Client: An arginine sits in a helix almost at the end of my target, a bacterial aryl-sulfate sulfotransferase or possibly one domain of it, and my antibody Fv gathers several side chains around it.

The target sequence is MSGGRIVKRSVLLAGHRTSVSIEEPFWDALKDMARARGLSLNSLIAQIDAERQDANLSSAIRVAVLAHYQDRDLAALRAG

The starting Fv is VH: QVQLVQSGAEVKKPGSSVKVSCKASGYTSDFYYDNWVRQAPGQGLEWMGEIDAENGNTYYNEKFKAKATITADKSTSTAYMELSSLRSEDTAVYYCARAYPFGLRAMKYWGQGTTVTVSS VL: DIQMTQSPSSLSASVGDRVTITCRASQDIRNRLNWYQQKPGKAPKLLIYYASLLQSGVPSRFSGSGSGTDFTFTISSLQPEDIATYFCQQLNSFPFTFGGGTKVEIK

Predicted complex (target, then binder):
Amino acid sequence: MSGGRIVKRSVLLAGHRTSVSIEEPFWDALKDMARARGLSLNSLIAQIDAERQDANLSSAIRVAVLAHYQDRDLAALRAG
Amino acid sequence: QVQLVQSGAEVKKPGSSVKVSCKASGYTSDFYYDNWVRQAPGQGLEWMGEIDAENGNTYYNEKFKAKATITADKSTSTAYMELSSLRSEDTAVYYCARAYPFGLRAMKYWGQGTTVTVSS
Amino acid sequence: DIQMTQSPSSLSASVGDRVTITCRASQDIRNRLNWYQQKPGKAPKLLIYYASLLQSGVPSRFSGSGSGTDFTFTISSLQPEDIATYFCQQLNSFPFTFGGGTKVEIK
């Protein structure tokens, strides 16, 4: 079991295949995030890609995972 | 990219209300927070509150909770802030700013500001 | 509420000077701090987010550092177009309070 192992994956964005190299825990978190929102994984990645700045896609995904978990306490407060 | 365009300047009498709009255009995500920020003449910036576009949930700065009502219409990509019971100290520029939940709340996109002047 | 104490309130420097602005948070805000530039009559412009990450399209002479309660914003070599007021903002806890601002002028 390699919690930090980087795995290369192919995704389809805007009609072309793009490669993403990312650690398995981040990829698993991204799948959970997509499921929670009723999105396909490719759909969620497309939304991250659309709002990424100069960051490469793998970095944008890691930041998205971090932001998701950091936002949870604030999200609970808005529900009140 | 995203452009936020706010409604025009308003001159209002004390005791009245005003509703400021903030319309997003260009390429937009389905997931964002719209924030409202106040700047009184010659003063700094004050965060007023935000709305989560996904579910409509809001959080207000307590200072403005009785003054401001933040809403959004996702079908028109427009956020609103209504200010009630206007007083002269409500004279300010009001900005909308959009944060992206997957980008560490970087408020990258700002409207041009709406000047609200309250005078008798 | 988390208070953000920004200093100095104003400064005057020459073109090419290193400019340093600080923000102190009244409690631990981790890395949840943004820096903005505001020119007169204009909306704020995001320069730095998450304490040290440079926003796309922002010149590399701008940088941010710090964590916890003490944060620094630096312009390595001041340019004429950098005349503006600079603000920090914490995003750790509601409400997302701003510092009081630092007005930067050219001598």
């Amino acid at each position: 079991m390699s919690g930090g192992r980087i795995v290369k994956r192919s995704v389809l964005l805007a009609g072309h295949r793009t490669s993403v190299s990312i650690e398995e825990p981040f990829w698993d978190a991204l799948k959970d995030m997509a499921r929670a929102r009723g999105l396909s994984l490719n759909s969620l990645i497309a939304q991250i890609d659309a709002e990424r700045q100069d960051a490469n896609l793998s970095s944008a995904i890691r930041v998205a995972v971090l932001a998701h978990y950091q936002d949870r306490d604030l999200a609970a407060l808005r529900a009140g | 990219q995203v452009q936020l365009v706010q409604s025009g300047a308003e001159v209002k009498k004390p005791g009245s209300s005003v509703k400021v709009s903030c319309k997003a255009s260009g390429y937009t995500s389905d997931f964002y927070y719209d924030n409202w920020v106040r700047q009184a003449p010659g003063q700094g910036l004050e965060w007023m509150g935000e709305i989560d576009a996904e579910n409509g949930n809001t959080y207000y700065n307590e200072k403005f909770k009785a003054k401001a009502t933040i809403t959004a219409d996702k079908s028109t990509s427009t956020a609103y802030m209504e200010l009630s019971s206007l007083r002269s100290e409500d004279t300010a520029v009001y900005y909308c700013a959009r944060a992206y939940p997957f980008g560490l709340r970087a408020m990258k996109y700002w409207g041009q500001g709406t000047t609200v002047t309250v005078s008798s | 509420d988390i208070q953000m104490t920004q200093s100095p309130s104003s400064l005057s420097a020459s073109v090419g000077d290193r400019v340093t602005i600080t923000c102190r948070a009244s409690q631990d805000i981790r890395n949840r701090l943004n820096w903005y530039q505001q020119k007169p009559g204009k909306a704020p412009k995001l320069l730095i987010y998450y304490a040290s990450l440079l926003q796309s399209g922002v010149p590399s002479r701008f940088s941010g550092s710090g964590s916890g309660t003490d944060f620094t914003f630096t312009i390595s070599s001041l340019q004429p177009e950098d005349i503006a007021t600079y603000f920090c903002q914490q995003l750790n806890s509601f409400p997302f309070t701003f510092g009081g601002g630092t007005k930067v002028e050219i001598k």

How should I read your answers?

Consultant: Every structure is a model, and every verdict on binding is a prediction from that modeled interface, with nothing measured. Antibody residues carry HC or LC, for heavy or light chain, and are numbered sequentially along each chain. Residues without that label are the target's, like your arginine, Arg78. Each design is compared with the parent sequence, meaning the best so far.

Client: What does HC Y100Q + HC R105E do in CDR-H3?

Consultant: Computed binding drops sharply. In the parent, HC Tyr100 hydrogen-bonds to the Gln47 backbone and rests against Glu51, while HC Arg105 forms a salt bridge with Asp71. The mutant has no reliable pose. A glutamate facing Asp71 could be repelled, but the two mutations can't be judged separately.

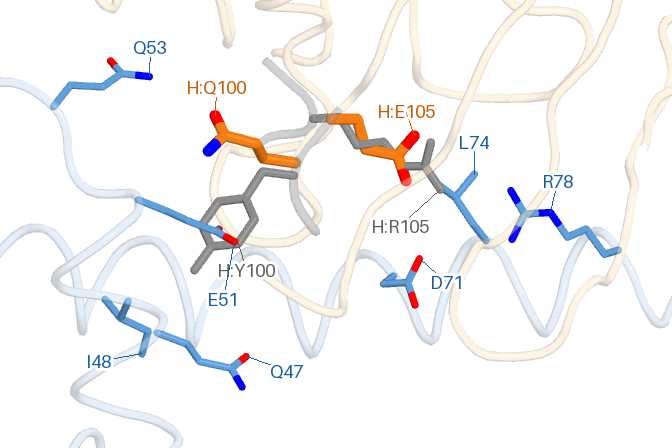
HC Y100Q + HC R105E near Gln47, Glu51 and Asp71, with old side chains gray, new ones orange and target residues blue. The close-ups each come from a single predicted structure, whose polar contacts are dashed; the description keeps to bonds found in a majority of the models.

Client: And LC Y50L, in CDR-L2?

Consultant: It ranks about level. LC Tyr50 lies against Gln70 and hydrogen-bonds to it, whereas leucine only grazes Val63 and Gln70. Elsewhere HC Asp30 lets go of Gln47 and HC Asp52 gains a salt bridge with Arg78. The tyrosine's bond seems dispensable, or is offset by these shifts.

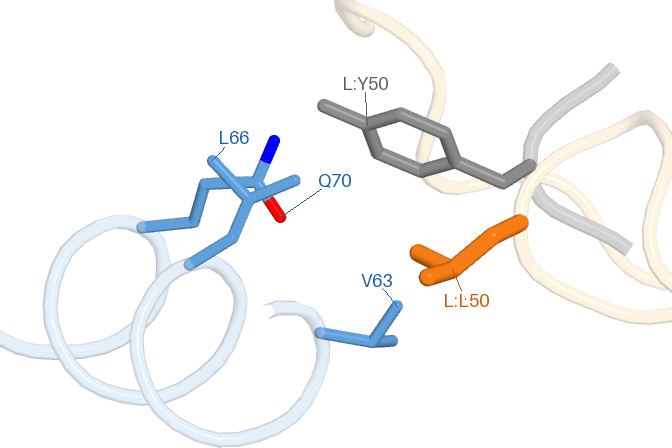
LC Y50L beside Val63, Leu66 and Gln70.

Client: What about HC N57I + HC F102L?

Consultant: Predicted affinity is essentially unchanged. In CDR-H2, HC Ile57 leans on Arg78 as the asparagine does. HC Phe102 fills a largely hydrophobic patch formed by Met33, Arg37, Leu44 and Ala64. Leucine keeps Met33 and Ala64 and reaches His68, so it is tolerated in this pairing.

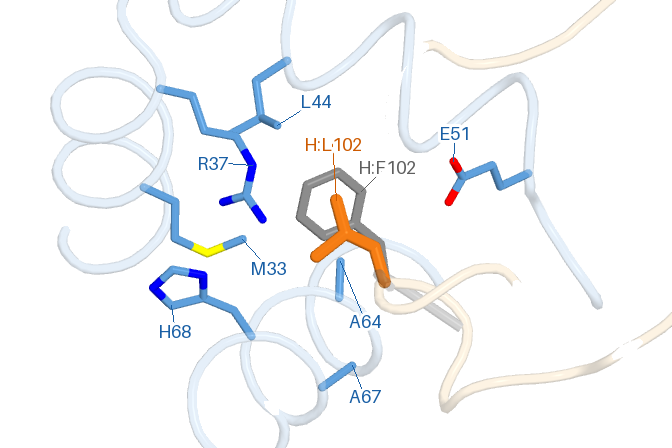
HC F102L among Met33, Arg37, Leu44, Ala64 and His68.

Client: How does HC T28K + HC F102Q fare?

Consultant: It ranks far lower. Neither threonine nor lysine at HC 28 makes a lasting contact. HC Gln102 leaves the ring's patch and lies against Ile48 and Glu51. A polar amide probably replaces the buried ring poorly, though the lysine may contribute too.

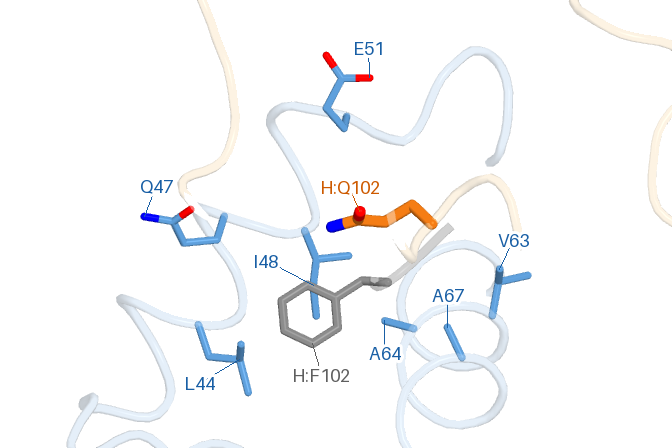
HC F102Q near Leu44, Ile48, Glu51 and Ala64.

Client: What happens with HC Y59W?

Consultant: Computed binding holds about steady. HC Tyr59, in CDR-H2, covers Leu77 and Arg78, while tryptophan keeps only Arg78. Salt bridges also appear from LC Arg30 and LC Arg32 to Asp73, but the larger ring brings no net benefit.

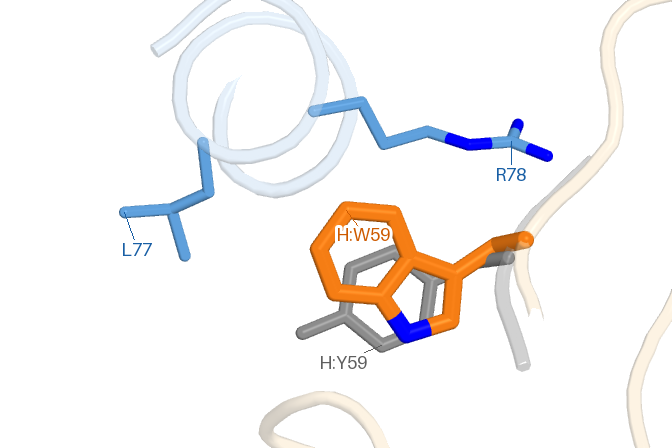
HC Y59W next to Leu77 and Arg78.

Client: And HC F102R + HC L104G?

Consultant: That is a large predicted loss, with no dependable pose. Besides replacing the HC Phe102 ring with a charge, it removes the HC Leu104 side chain that nestles against Val63, Leu66 and Ala67. Giving up both hydrophobic contacts probably leaves CDR-H3 little to hold.

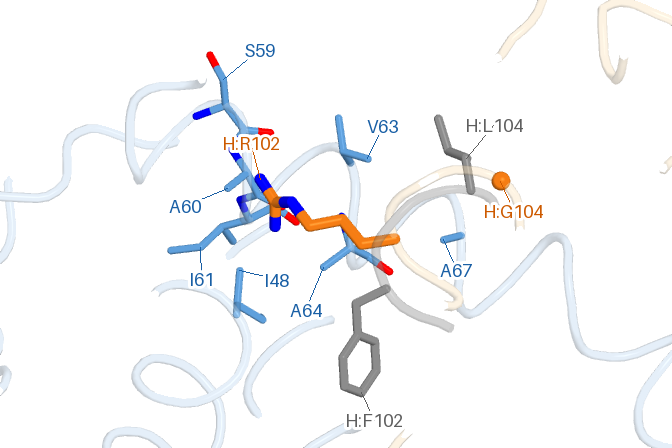
HC F102R + HC L104G laid onto the parent's pose, near Ile48, Val63, Ala64 and Ala67.

Client: What does HC Y100I do alone?

Consultant: It ranks worse. Isoleucine still touches Glu51 but has no hydroxyl, and the hydrogen bond to the Gln47 backbone disappears. That may account for the drop in this parent.

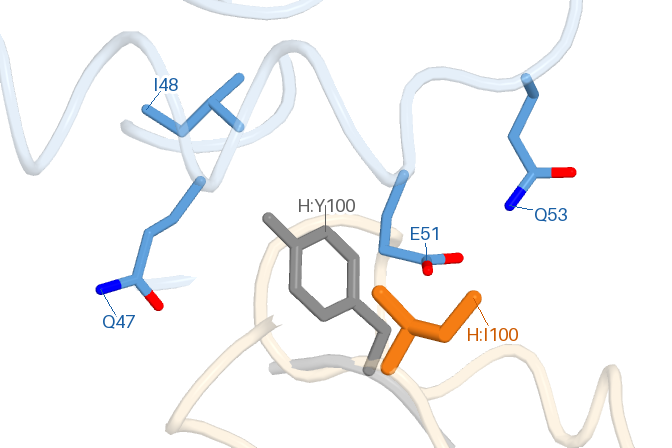
HC Y100I near Gln47, Ile48 and Glu51.

Client: How about HC D52I + LC N92L?

Consultant: The pair is expected to reduce affinity. HC Asp52 only brushes Arg78, and isoleucine makes no steady contact. In CDR-L3, LC 92 skims Leu74 as either asparagine or leucine. Both mutations add hydrophobic surface with little to bury it against, but such faint contacts don't settle the cause.

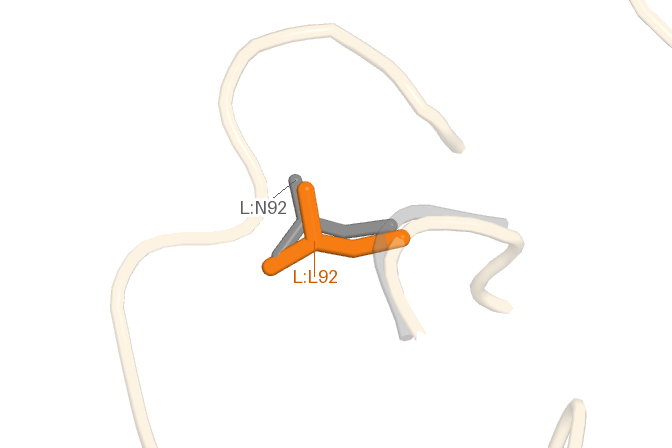
LC N92L, with no target residue close enough to be drawn.

Client: And HC D52S?

Consultant: The ranking hardly moves. Serine gives up the faint contact with Arg78, while LC Arg30 and LC Arg32 pick up salt bridges to Asp73. An acid at HC 52 therefore appears optional.

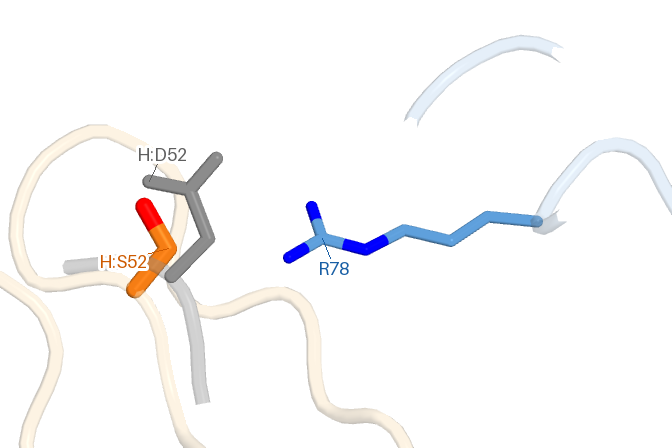
HC D52S near Arg78.

Client: What comes of HC F102L + LC F94L?

Consultant: Computed binding falls steeply, and the model finds no trustworthy pose. In the parent, LC Phe94 of CDR-L3 spreads over Leu74, Leu77 and Arg78. Since HC Leu102 is tolerated alongside HC N57I, the trouble may be the leucine at LC 94 or shrinking both rings at once.

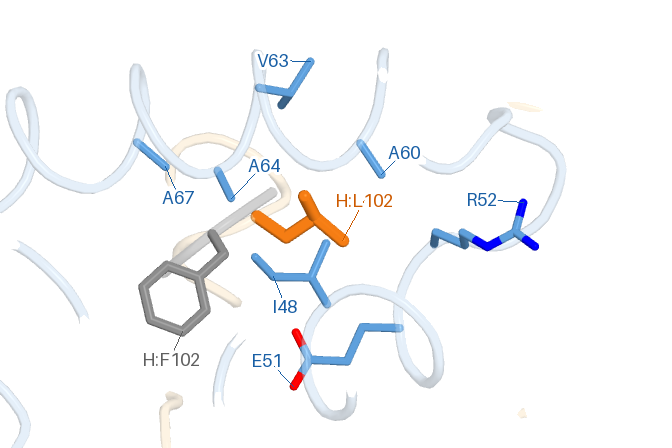
HC F102L near Ile48, Glu51, Val63, Ala64 and Ala67.

Client: What about LC N92H + LC F96K?

Consultant: It ranks much worse, and its placement is uncertain. LC Asn92 hardly meets Leu74, but LC Phe96 sits against it. A charged lysine would suit that hydrophobic neighbor poorly, though the histidine's share is unknown.

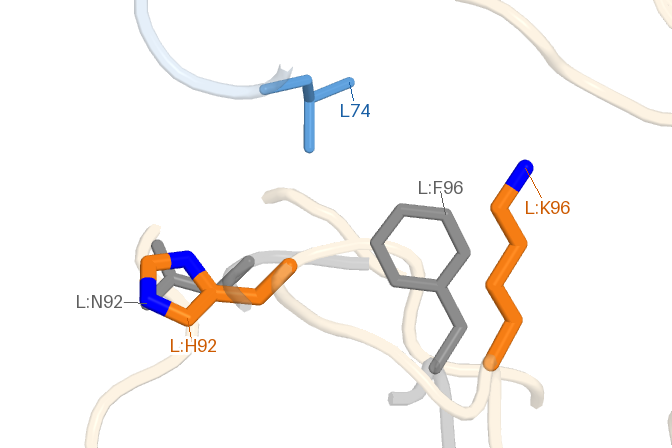
LC N92H + LC F96K beside Leu74.

Client: How does HC F102I do?

Consultant: The predicted loss is large. The ring's contacts with Met33, Arg37, Leu44 and Ala64 give way to a pose too uncertain to read. Hydrophobicity alone seems insufficient here, perhaps because isoleucine branches close to the backbone and has less reach.

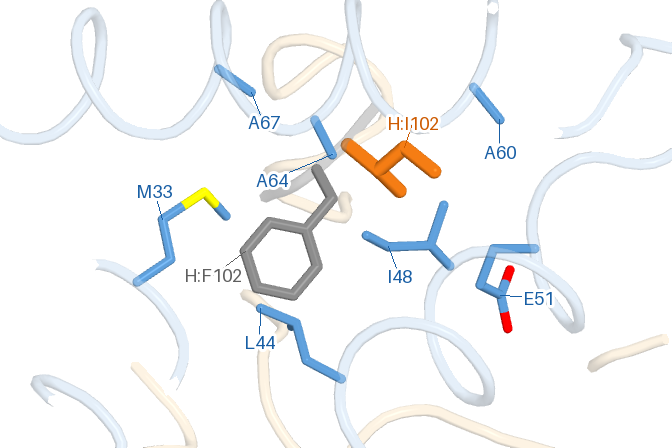
HC F102I among Met33, Leu44, Ile48 and Ala64.

Client: And LC L91I, in CDR-L3?

Consultant: Computed binding goes up, and this becomes the parent sequence. Both side chains only graze Leu74, so the direct contact doesn't explain it. HC Lys108 and LC Arg30 gain hydrogen bonds to the backbones of Glu51 and Gln70, respectively. Asp71 loses its hydrogen bond from HC Tyr33 and its salt bridge with HC Arg105, which now just rests against it. The effect may be an indirect repositioning of the loops.

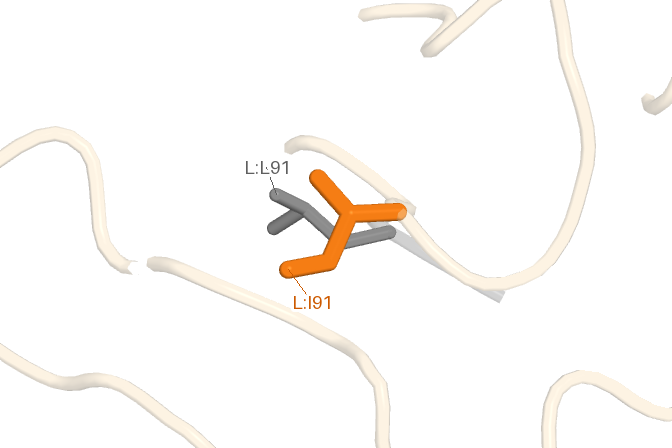
LC L91I, with no target residue near enough to be drawn.

Client: On that parent, what does HC Y100H do?

Consultant: It ranks far lower. HC Tyr100 here hydrogen-bonds to the backbones of Gln47 and Ile48, whereas the shorter histidine keeps only the contact with Glu51. HC Asp30 also loses Gln47. The bonds to Asp71 return, but apparently can't offset the weaker hold around Gln47.

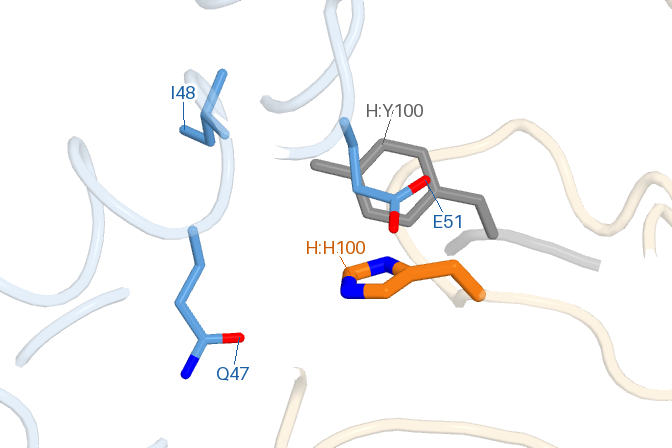
HC Y100H beside Gln47, Ile48 and Glu51.

Client: What about HC Y33F + LC S56R?

Consultant: Expect a steep reduction in affinity. In CDR-H1, HC Phe33 still lies against Arg78 but lacks the hydroxyl that bonds to it. In CDR-L2, LC Arg56 stays against Gln53 but loses the serine's hydrogen bond to Asp54. HC Asp30 again releases Gln47. Any of these losses could matter, and new light-chain contacts with Gln53 and Gln70 don't compensate.

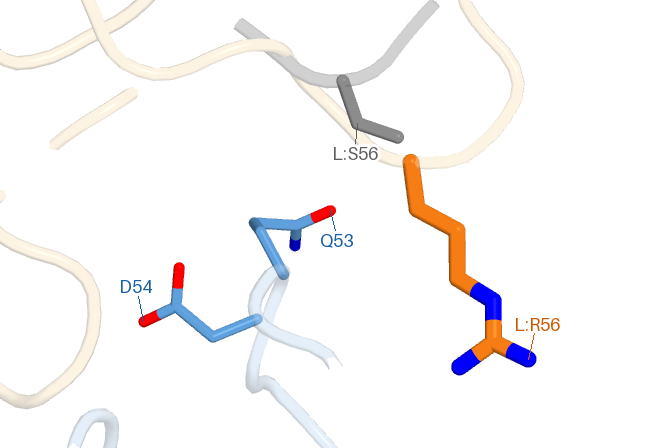
LC S56R next to Gln53 and Asp54.

Client: And HC P101H + LC F94D?

Consultant: It is a predicted gain, and both mutations enter the parent sequence. HC Pro101 only brushes Ala67 and Asp71, while histidine hydrogen-bonds to Arg37. LC Phe94 touches Leu74 in the outgoing parent, and aspartate instead forms a salt bridge with Arg78. HC Tyr33 switches from Arg78 to Asp71, and HC Tyr100 trades its bond to the Gln47 backbone for one to Glu51. Giving each target arginine a new polar partner plausibly helps, but neither mutation can be credited alone.

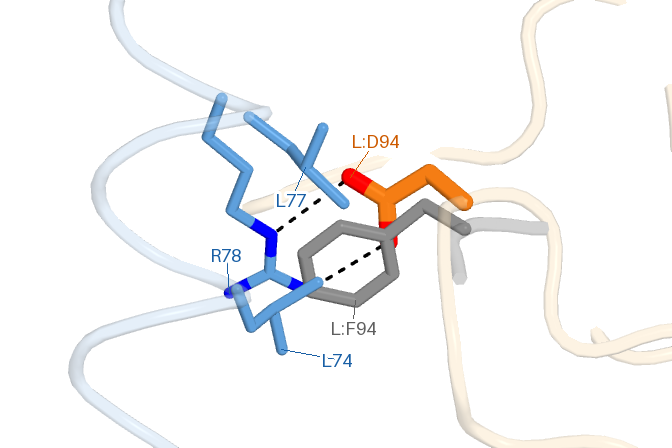
LC F94D near Leu74, Leu77 and Arg78.

Client: What does HC Y100S + HC G103T do?

Consultant: It ranks higher, and both are carried forward. HC Ser100 touches Glu51 without the tyrosine's hydrogen bond, while HC Tyr27 now bonds to that side chain and HC Lys108 to its backbone. HC Gly103 skims Ala67, and threonine adds light contact with Glu51 and Val63.

The small serine may make room for HC Tyr27. The tyrosine it replaces has also already lost its bond to the Gln47 backbone, which could be why it is replaceable now. The threonine's part can't be separated out.

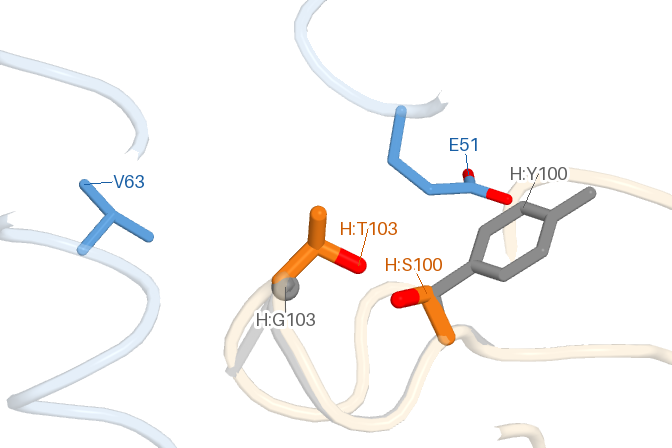
HC Y100S + HC G103T near Glu51 and Val63.

Client: Which design is best overall?

Consultant: That last one, carrying HC Y100S + HC P101H + HC G103T + LC L91I + LC F94D. It ranks far better than the start, with a confidently predicted interface.

Its sequence is VH: QVQLVQSGAEVKKPGSSVKVSCKASGYTSDFYYDNWVRQAPGQGLEWMGEIDAENGNTYYNEKFKAKATITADKSTSTAYMELSSLRSEDTAVYYCARASHFTLRAMKYWGQGTTVTVSS VL: DIQMTQSPSSLSASVGDRVTITCRASQDIRNRLNWYQQKPGKAPKLLIYYASLLQSGVPSRFSGSGSGTDFTFTISSLQPEDIATYFCQQINSDPFTFGGGTKVEIK

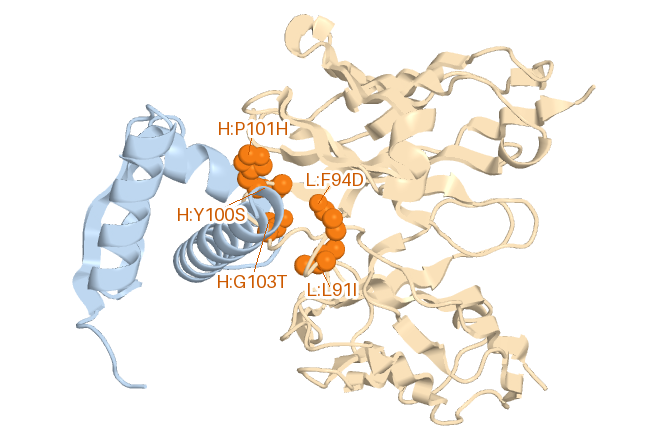
The final complex, with the target pale blue, the binder pale orange and side chains that differ from the start as orange spheres.

Client: So what does this target want from a binder?

Consultant: The predictions favor a hydrophobic center ringed by matched polar partners. At the center, HC Phe102 lies against Arg37, Leu44, Gln47, Ile48 and Ala64, and HC Leu104 covers Val63, Leu66 and Ala67. LC Phe96 meets Leu74. An aromatic ring is the safest choice at HC 102, with leucine tolerated in only one pairing.

Around that center, the best model gives the target's arginines acids or hydrogen-bonding partners: HC Glu50 and LC Asp94 for Arg78, and HC Glu54 and HC His101 for Arg37. The target's acids get bases or hydroxyls. HC Arg105 and HC Tyr33 meet Asp71, LC Arg30 and LC Arg32 meet Asp73, HC Tyr27 meets Glu51, and LC Ser56 meets Asp54. Isoleucine is favored at LC 91, while HC 52, HC 59 and LC 50 each allow some variation.

The predictions argue against isoleucine at HC 102, and against isoleucine or histidine at HC 100 while the tyrosine there bonds to the target's backbone. Serine at HC 100 is supported only alongside HC Thr103 in the later parent. Less certainly, since the evidence comes from paired mutations, they disfavor polar or charged side chains in the hydrophobic center, stripping HC Leu104, and placing an acid opposite Asp71.